# Reviewing an antibody Fv against a phage head-to-tail stopper

The starting design was an antibody Fv modelled against the head-to-tail stopper of Caudoviricetes, the tailed phages. All structures and binding effects described here were computed, not measured. Residues are numbered sequentially along each chain.

Target sequence: MKQPTMYQHVKLDPAAAAEVGKANLAAEVWTVEFIRPTKQDVVLVNTADAREGKGHMRRLERVPFSALIPAE

Starting design: VH: EVHLQQSGPELVKPGASVKMSCKTSGYTFTDYYIHWMKQSHGKSLEWIGGIDPDDGEATYNQKFKVRATLTVGRSSSTAYMDLRSLTSEDSAVYYCVRSRNMQDVLADVWGAGTTVTVSS VL: DIVLTQSPGSLTVSLGQRATISCRASESLRLREFNVVHWYQQKPGQSPKLLIYRASYLQFGIPARFNGSGSGTDFALTINPVEADDVATYFCQQGRQLPPTFGGGTKLEIK

Predicted complex (target, then binder):
């Protein structure tokens, strides 16, 4: 993905997720929470966790733009 | 422990400039934005602007854009605000805050504030 | 800019009672699954402290007697039970769009 936007819904590219040991998360939808344009990475929060509105929200730190695909 | 250490109080005359600092510790400086807030005595807070410490890009509230300049020193993990052409209405406490976002300014850590007094 | 109207301006309650503070926005604060409004506590002589973020999420280290609710344009902070340590001014703040803006504050006092 070239230019993710704040709060965009994304998925992890399965190949990229597997390469960094996160293959088990490739089916889940994530929400862009933080963008570092110069580093070309994001922080993701788990969209389902955020929709529940309670408890701990799972986060993925420093996810490269190249590992993101838009979620439908 | 995350800490934002702000510079000491400033007593200045109308028309002067002030440059205040916000030294960060306990986290990676370039992972979070630094925002600046103004609180006049007995009033609510106003956002002045925010800066990305990774590339030095700043975004300003239009109200302050002409008079405020935000900068960072990455090697010292310090953010700075230069406020120019001060009037008595600029007498306030100025806070630096940490946020993960530039747009959704969620201030999860606050400095103790820098008090600026402009006396005529 | 989005205007946030807090009510009441001041509130006096007894220890152990429930306090409810309202924040109303001039336009919707909803963005995707989030309502982008945050609550801060400012004790006399201190800097603000984050209590609740995105309407209803409790910040780490904040007691569960603080609760945030609401959606769209109408939000509330509830403190139940109120304790002596809660004497402070409370602010809501929107992060839905730049510039972020704050409510006028609500001063909580114990009688």
């Amino acid at each position: 993905m070239k230019q993710p936007t704040m709060y965009q819904h994304v998925k992890l590219d399965p190949a990229a997720a597997a390469e960094v040991g996160k293959a088990n998360l490739a089916a889940e939808v994530w929400t862009v929470e933080f963008i570092r344009p110069t580093k070309q990475d994001v922080v993701l929060v788990n969209t389902a966790d955020a929709r529940e509105g309670k408890g701990h929200m799972r986060r993925l730190e420093r996810v490269p733009f190249s590992a993101l695909i838009p979620a439908e | 422990e995350v800490h934002l250490q702000q510079s000491g109080p400033e007593l200045v005359k109308p028309g002067a400039s002030v440059k205040m600092s916000c030294k960060t510790s306990g986290y990676t400086f370039t992972d979070y934005y630094i925002h600046w807030m103004k609180q006049s005595h007995g009033k609510s807070l106003e956002w002045i602007g925010g800066i990305d410490p990774d590339d030095g890009e700043a975004t300003y509230n239009q109200k302050f854009k002409v008079r405020a300049t935000l900068t960072v020193g990455r090697s010292s993990s310090t953010a700075y605000m230069d406020l120019r052409s001060l009037t008595s209405e600029d007498s306030a406490v100025y806070y630096c805050v940490r946020s993960r976002n530039m747009q959704d300014v969620l201030a999860d850590v606050w400095g103790a504030g820098t008090t600026v007094t402009v006396s005529s | 800019d989005i205007v946030l109207t807090q009510s009441p301006g001041s509130l006096t309650v007894s220890l152990g009672q429930r306090a409810t503070i309202s924040c109303r926005a001039s336009e919707s604060l909803r963005l995707r699954e989030f309502n982008v409004v945050h609550w801060y506590q400012q004790k006399p002589g201190q800097s603000p402290k984050l209590l609740i973020y995105r309407a209803s999420y409790l910040q780490f280290g904040i007691p569960a007697r603080f609760n945030g609710s609401g959606s769209g344009t109408d939000f509330a902070l509830t403190i139940n039970p109120v304790e002596a340590d809660d004497v402070a001014t409370y602010f809501c703040q929107q992060g839905r769009q730049l510039p972020p803006t704050f409510g006028g504050g609500t001063k909580l006092e114990i009688k």

The heavy chain lay along target residues F34 to K39 and formed salt bridges, from heavy-chain D31 to target R36 and R62 and from heavy-chain R100 to target E61. The light chain gathered around target Y7. Light-chain F34 rested against target Y7, V45, A50 and M57, while light-chain E33 hydrogen-bonded to target H9 and T31. Light-chain R54 paired with target E33.

## 1. Heavy-chain R100->Y + light-chain L31->G

This mutant was expected to reduce affinity sharply relative to the starting design, and it could not be placed reliably on the target. Tyrosine cannot replace the salt bridge from CDR-H3 to target E61, and glycine has no side chain to lay against target Y7. Either loss could have mattered.

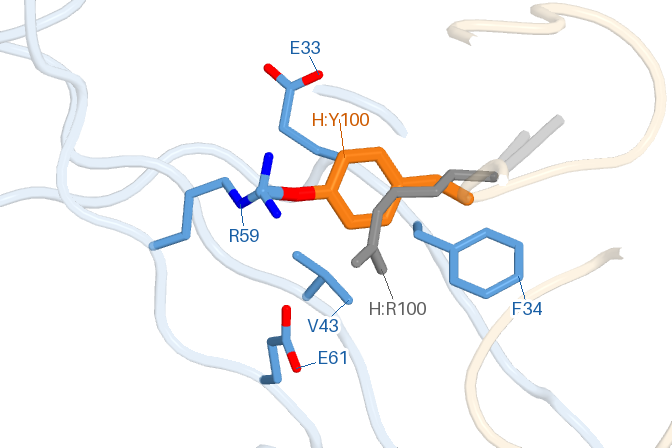
Heavy-chain R100->Y near target F34 and E61, with the old side chain gray, the new one orange and target residues blue. In every panel, a dashed line is a polar contact in that particular model; only those that persist from model to model count as bonds in the text.

## 2. Light-chain F34->H

A large drop in affinity was expected from this single CDR-L1 mutation, which left the binding position uncertain. Phenylalanine had covered a mostly nonpolar patch of target Y7, V45, A50 and M57. Histidine is smaller and more polar, so it probably suited that surface poorly.

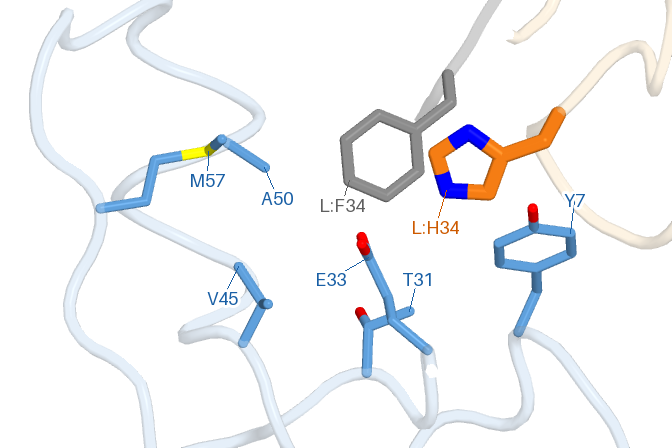
Light-chain F34->H beside target Y7, V45, A50 and M57.

## 3. Heavy-chain D54->E

Expected affinity was essentially unchanged, and the mutation was not kept. The CDR-H2 aspartate had rested against target K39, whereas the longer glutamate formed a salt bridge with it and touched target T38. Nearby contacts shifted too, with heavy-chain Y33 leaving target F34. An added charge pair brought no net benefit here.

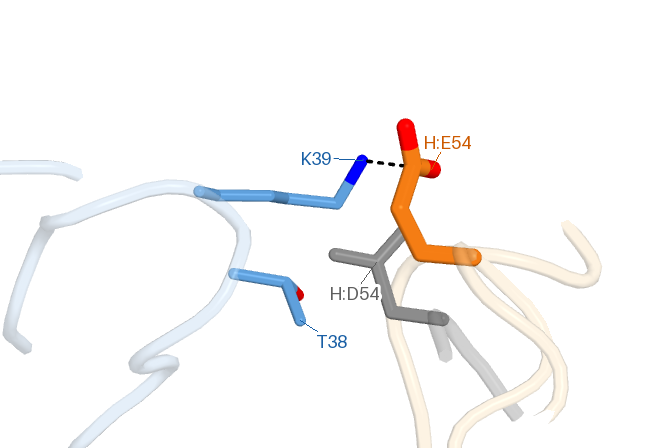
Heavy-chain D54->E with target T38 and K39.

## 4. Light-chain F34->Y + light-chain V36->P

Together these were expected to reduce affinity greatly, and no dependable complex emerged. Tyrosine added a hydroxyl at the nonpolar patch around target V45. Proline replaced a valine that only grazed target Y7, but may have distorted CDR-L1. The two effects could not be separated.

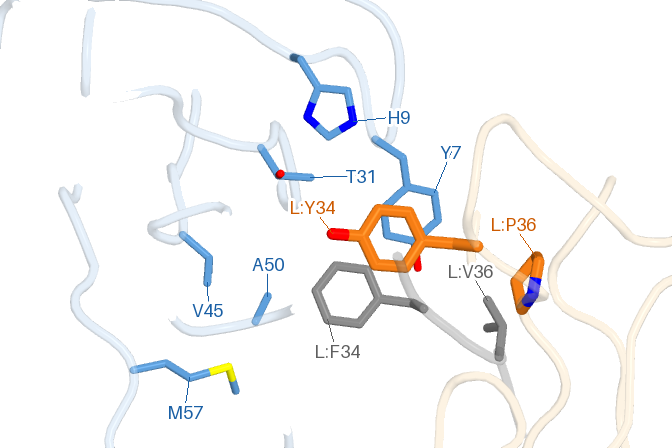
Light-chain F34->Y + V36->P near target Y7, V45, A50 and M57.

## 5. Heavy-chain V105->P + light-chain S56->R

The pair was expected to enhance affinity and became the best design so far. In CDR-L2, serine had only brushed target G53, while arginine reached the backbone of target A50 with a hydrogen bond. Heavy-chain position 105 made no lasting target contact before or after, though proline may have stiffened CDR-H3.

Light-chain R32 also gained a hydrogen bond to the target Y7 backbone, and light-chain V36 settled against that tyrosine. Heavy-chain N101 lost its contacts with target M6 and E33. Neither mutation was tested alone.

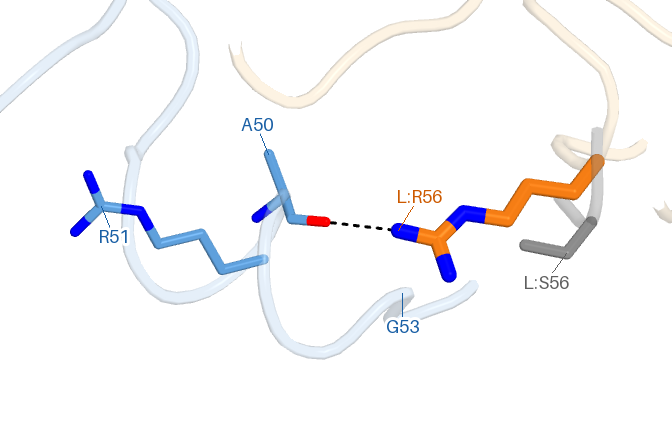
Light-chain S56->R beside target A50, R51 and G53.

## 6. Heavy-chain N101->R + light-chain R32->Y + light-chain Y57->R

Affinity was expected to fall far below that of the best design so far, with no trustworthy placement. Heavy-chain N101 had touched target F34, light-chain R32 had lain along target Y7 to H9, and light-chain Y57 had contacted target A50, G53 and M57. Changing size and charge at all these sites left the cause unresolved.

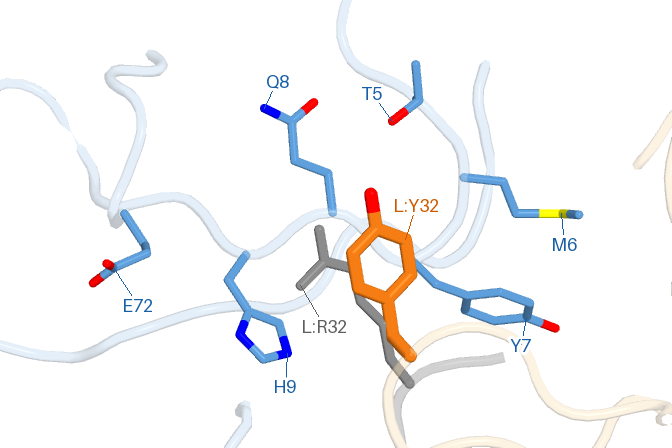
Light-chain R32->Y near target Y7, Q8 and H9.

## 7. Light-chain F34->I

Isoleucine here was expected to reduce affinity severely, and the docking became uncertain. It kept the hydrophobic character of the phenylalanine that had met target Y7, V45 and A50. Together with the histidine result, this suggested that the patch needed a broad, flat, nonpolar ring.

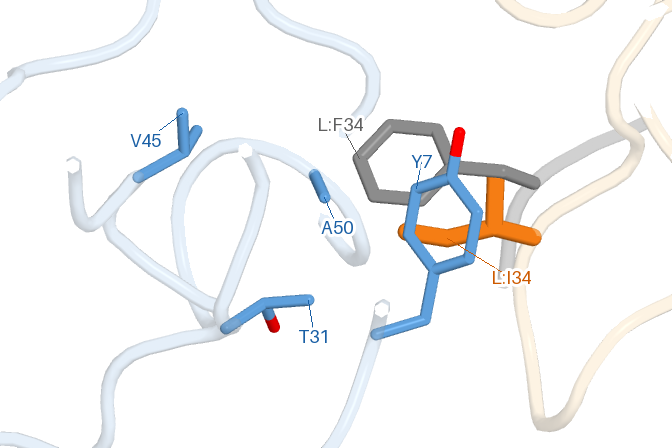
Light-chain F34->I with target Y7, T31, V45 and A50.

## 8. Light-chain L31->I

This conservative swap was expected to enhance affinity, and it was carried forward in the best design so far. Both side chains lay against target Y7, so the contacts did not explain the gain. Isoleucine branches closer to the backbone and may have fitted the ring better or steadied CDR-L1.

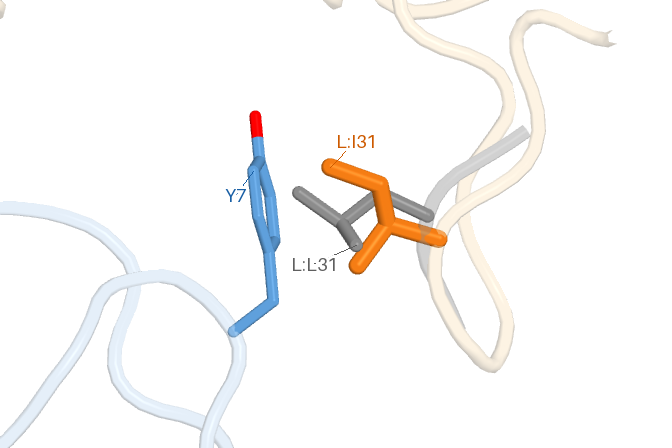
Light-chain L31->I beside target Y7.

## 9. Light-chain E33->N + light-chain F34->Q

Much lower affinity was expected for this mutant, whose position on the target was unreliable. Asparagine shortened and neutralized the side chain that had hydrogen-bonded to target H9 and T31. Glutamine removed the ring from target Y7 and V45, which, judging by the earlier single mutants, may have been enough on its own.

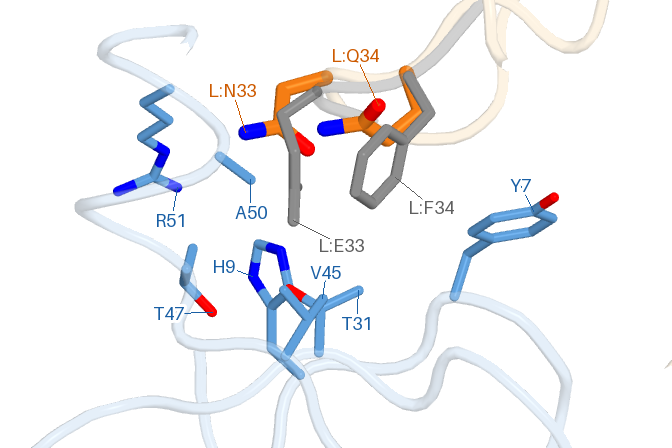
Light-chain E33->N + F34->Q, overlaid on the earlier design's pose, near target Y7, H9, T31 and V45.

## 10. Heavy-chain T30->D + heavy-chain R100->E + light-chain I31->K

The combination was expected to reduce affinity greatly. Heavy-chain E100 still touched target F34, but the salt bridge to target E61 was gone and an acid now sat near an acid, a plausible source of the loss. Light-chain K31 stayed against target Y7, although light-chain R32 lost its backbone hydrogen bond there. Heavy-chain D30 only skimmed target R36 and K39.

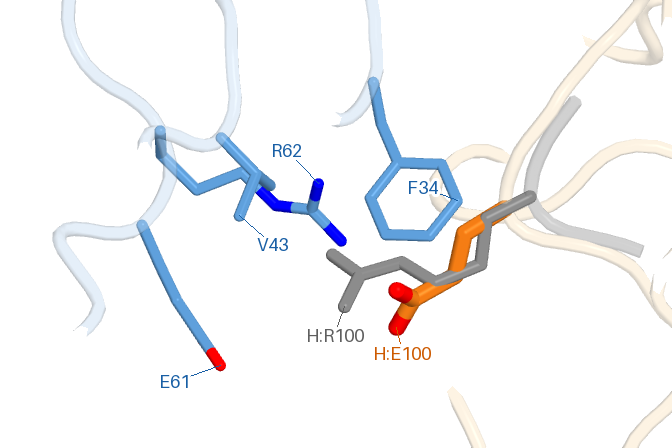
Heavy-chain R100->E with target F34, V43, E61 and R62.

## 11. Heavy-chain L106->M

Methionine left expected affinity about level and was not adopted at this step. The CDR-H3 leucine had made no persistent contact, while the longer, flexible methionine reached target F34. That extra nonpolar contact was apparently worth little by itself.

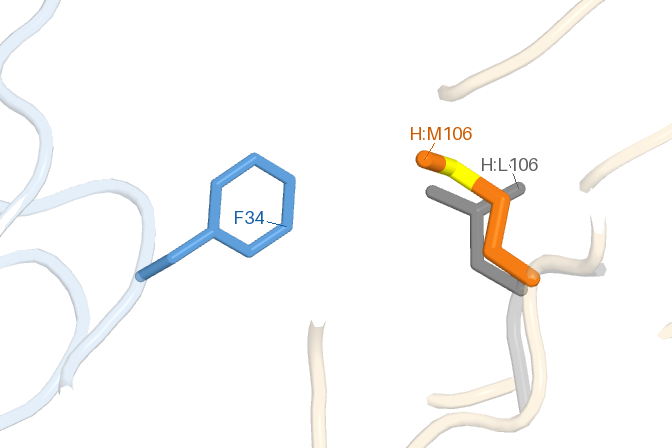
Heavy-chain L106->M beside target F34.

## 12. Light-chain F34->V + light-chain Y53->I

A steep reduction in affinity was expected, and the complex was poorly defined. Valine offered even less surface to the patch around target Y7 and V45 than isoleucine had. The framework mutation also removed the hydroxyl with which light-chain Y53 had hydrogen-bonded to target R59, at an unknown additional cost.

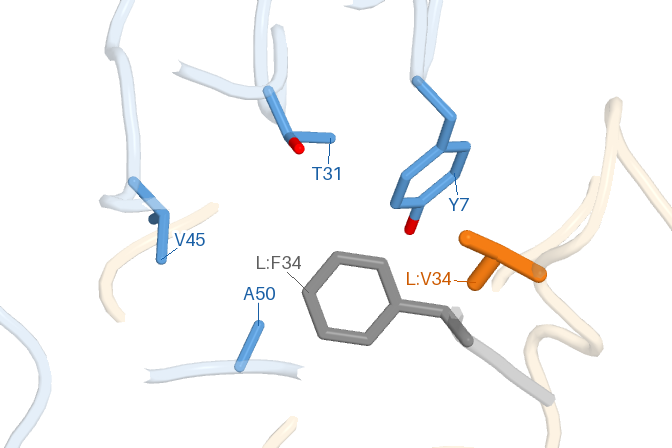
Light-chain F34->V near target Y7, T31, V45 and A50.

## 13. Light-chain E33->Y

This mutation was expected to reduce affinity, though less drastically. Tyrosine kept the hydrogen bond to target T31 and spread over target H9, T47, A50 and R51, but lost the hydrogen bond to H9. Light-chain R32 also lost packing against target Y7, as did light-chain F34 against target V45. The ring may have crowded its neighbours, and it removed a negative charge near target R51.

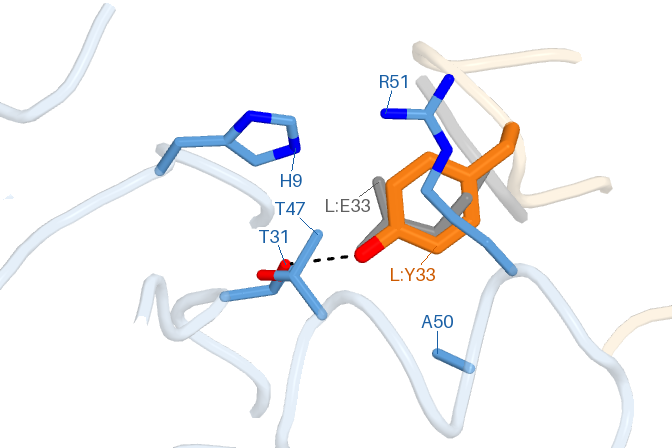
Light-chain E33->Y among target H9, T31, T47, A50 and R51.

## 14. Heavy-chain D55->L + heavy-chain R100->F + light-chain E33->K

These mutations were expected to reduce affinity by a wide margin and gave no convincing binding position. Leucine replaced an aspartate resting on target T38, and phenylalanine could not form the salt bridge to target E61. Lysine reversed the charge at the site facing target H9 and T31. No single mutation could be blamed.

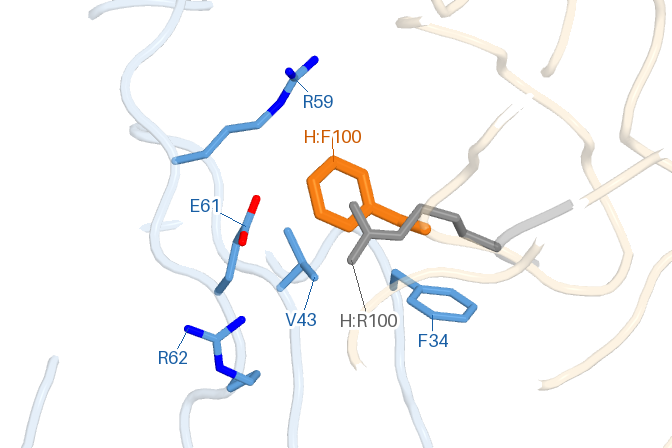
Heavy-chain R100->F near target F34, R59, E61 and R62.

## 15. Light-chain R32->K + light-chain E33->K + light-chain V36->W

Expected affinity fell heavily with this CDR-L1 mutant, and its placement was doubtful. The original arginine had hydrogen-bonded to target Y7 and H9, a network that lysine might not reproduce. The second lysine put positive charge near target R51, and tryptophan may have been too bulky where valine had met target Y7.

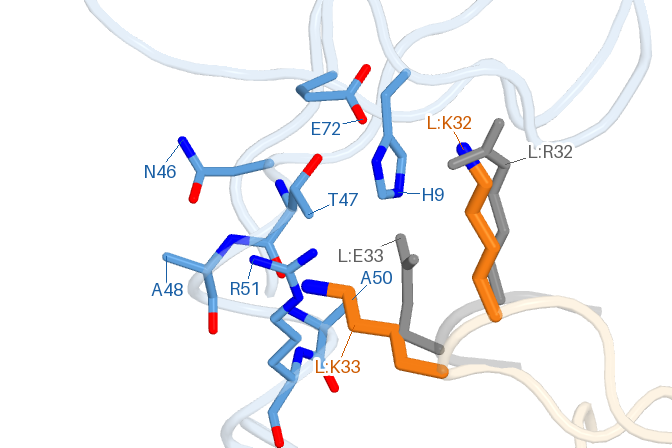
Light-chain R32->K + E33->K, overlaid on the earlier design's pose, near target H9, T47, A50 and R51.

## 16. Heavy-chain T30->R + heavy-chain D31->A

The CDR-H1 pair was expected to reduce affinity markedly. Alanine gave up the salt bridges to target R36 and R62, while arginine brought a like charge close to target K39, which threonine had hardly met. Heavy-chain D54 also lost its hold on target T38. Both mutations made the loop more positive opposite a basic surface, which probably explained the result.

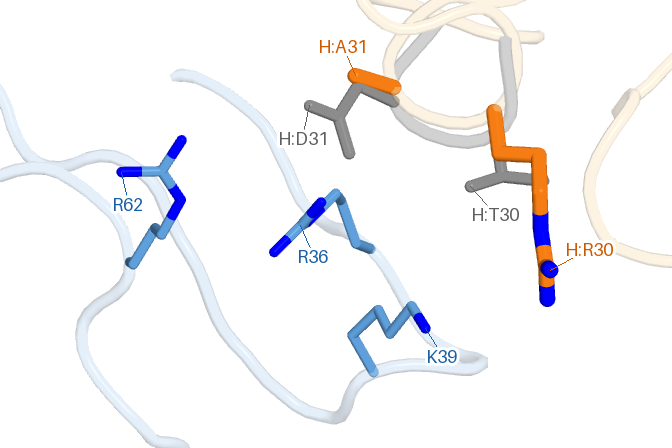
Heavy-chain T30->R + D31->A with target R36, K39 and R62.

## 17. Heavy-chain P53->S + heavy-chain D55->S + heavy-chain L106->M

This mutant was expected to enhance affinity and replaced the best design so far. Heavy-chain position 53 stayed clear of the target, S55 touched target T38 more lightly than aspartate had, and M106 again reached target F34. Across the interface, light-chain E33 gained a salt bridge with target R51 and contact with target T47, while heavy-chain N101 left target F34.

Methionine alone had been neutral, so the serines probably contributed, separately or in combination with it. They may have relaxed CDR-H2 and let the Fv settle differently.

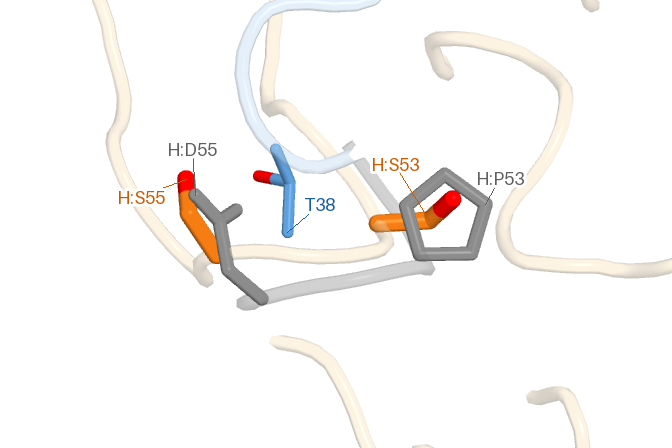
Heavy-chain P53->S + D55->S near target T38.

## The resulting design

Mutant 17 was the best overall, carrying heavy-chain P53->S + D55->S + V105->P + L106->M and light-chain L31->I + S56->R. It was expected to enhance affinity greatly over the starting design, although its modelled interface was only moderately certain.

Final design: VH: EVHLQQSGPELVKPGASVKMSCKTSGYTFTDYYIHWMKQSHGKSLEWIGGIDSDSGEATYNQKFKVRATLTVGRSSSTAYMDLRSLTSEDSAVYYCVRSRNMQDPMADVWGAGTTVTVSS VL: DIVLTQSPGSLTVSLGQRATISCRASESLRIREFNVVHWYQQKPGQSPKLLIYRARYLQFGIPARFNGSGSGTDFALTINPVEADDVATYFCQQGRQLPPTFGGGTKLEIK

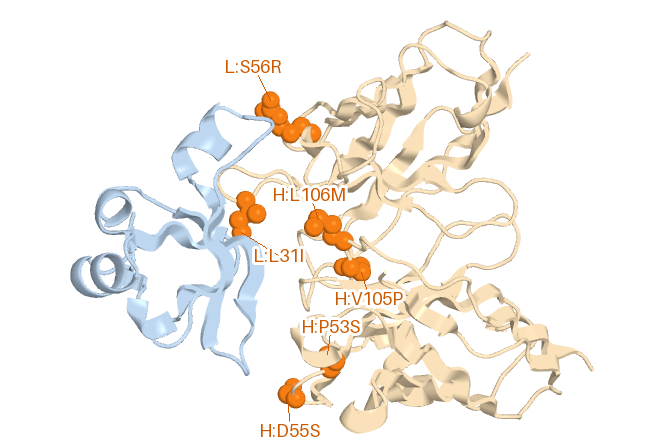
The whole final complex, with the target pale blue, the binder pale orange and side chains that differ from the start as orange spheres.

## What this target wants from a binder

The predictions most clearly favored phenylalanine at light-chain 34, covering target Y7, T31, V45, A50 and M57. Every mutant that replaced it fared far worse, including histidine and isoleucine alone. Beside it, they favored glutamate at light-chain 33 for target H9, T31 and R51, and isoleucine over leucine at light-chain 31 against target Y7. Light-chain R32 and R54 completed this region with hydrogen bonds to target Y7, and R56 reached the target backbone around A50 to G53.

On the heavy chain, the predictions favored complementary charges: D31 opposite target R36, an acid at position 54 near target K39, and R100 opposite target E61. The evidence for D31 and R100 came only from combined mutants. Serines at heavy-chain 53 and 55 and proline at 105 likewise appeared in improved combinations, suggesting room to tune loops that make little direct contact.

The models argued against losing the phenylalanine ring, crowding CDR-L1 with bulky residues, or setting like charges against target K39, R51 or E61. A new contact alone was no guarantee of better predicted affinity.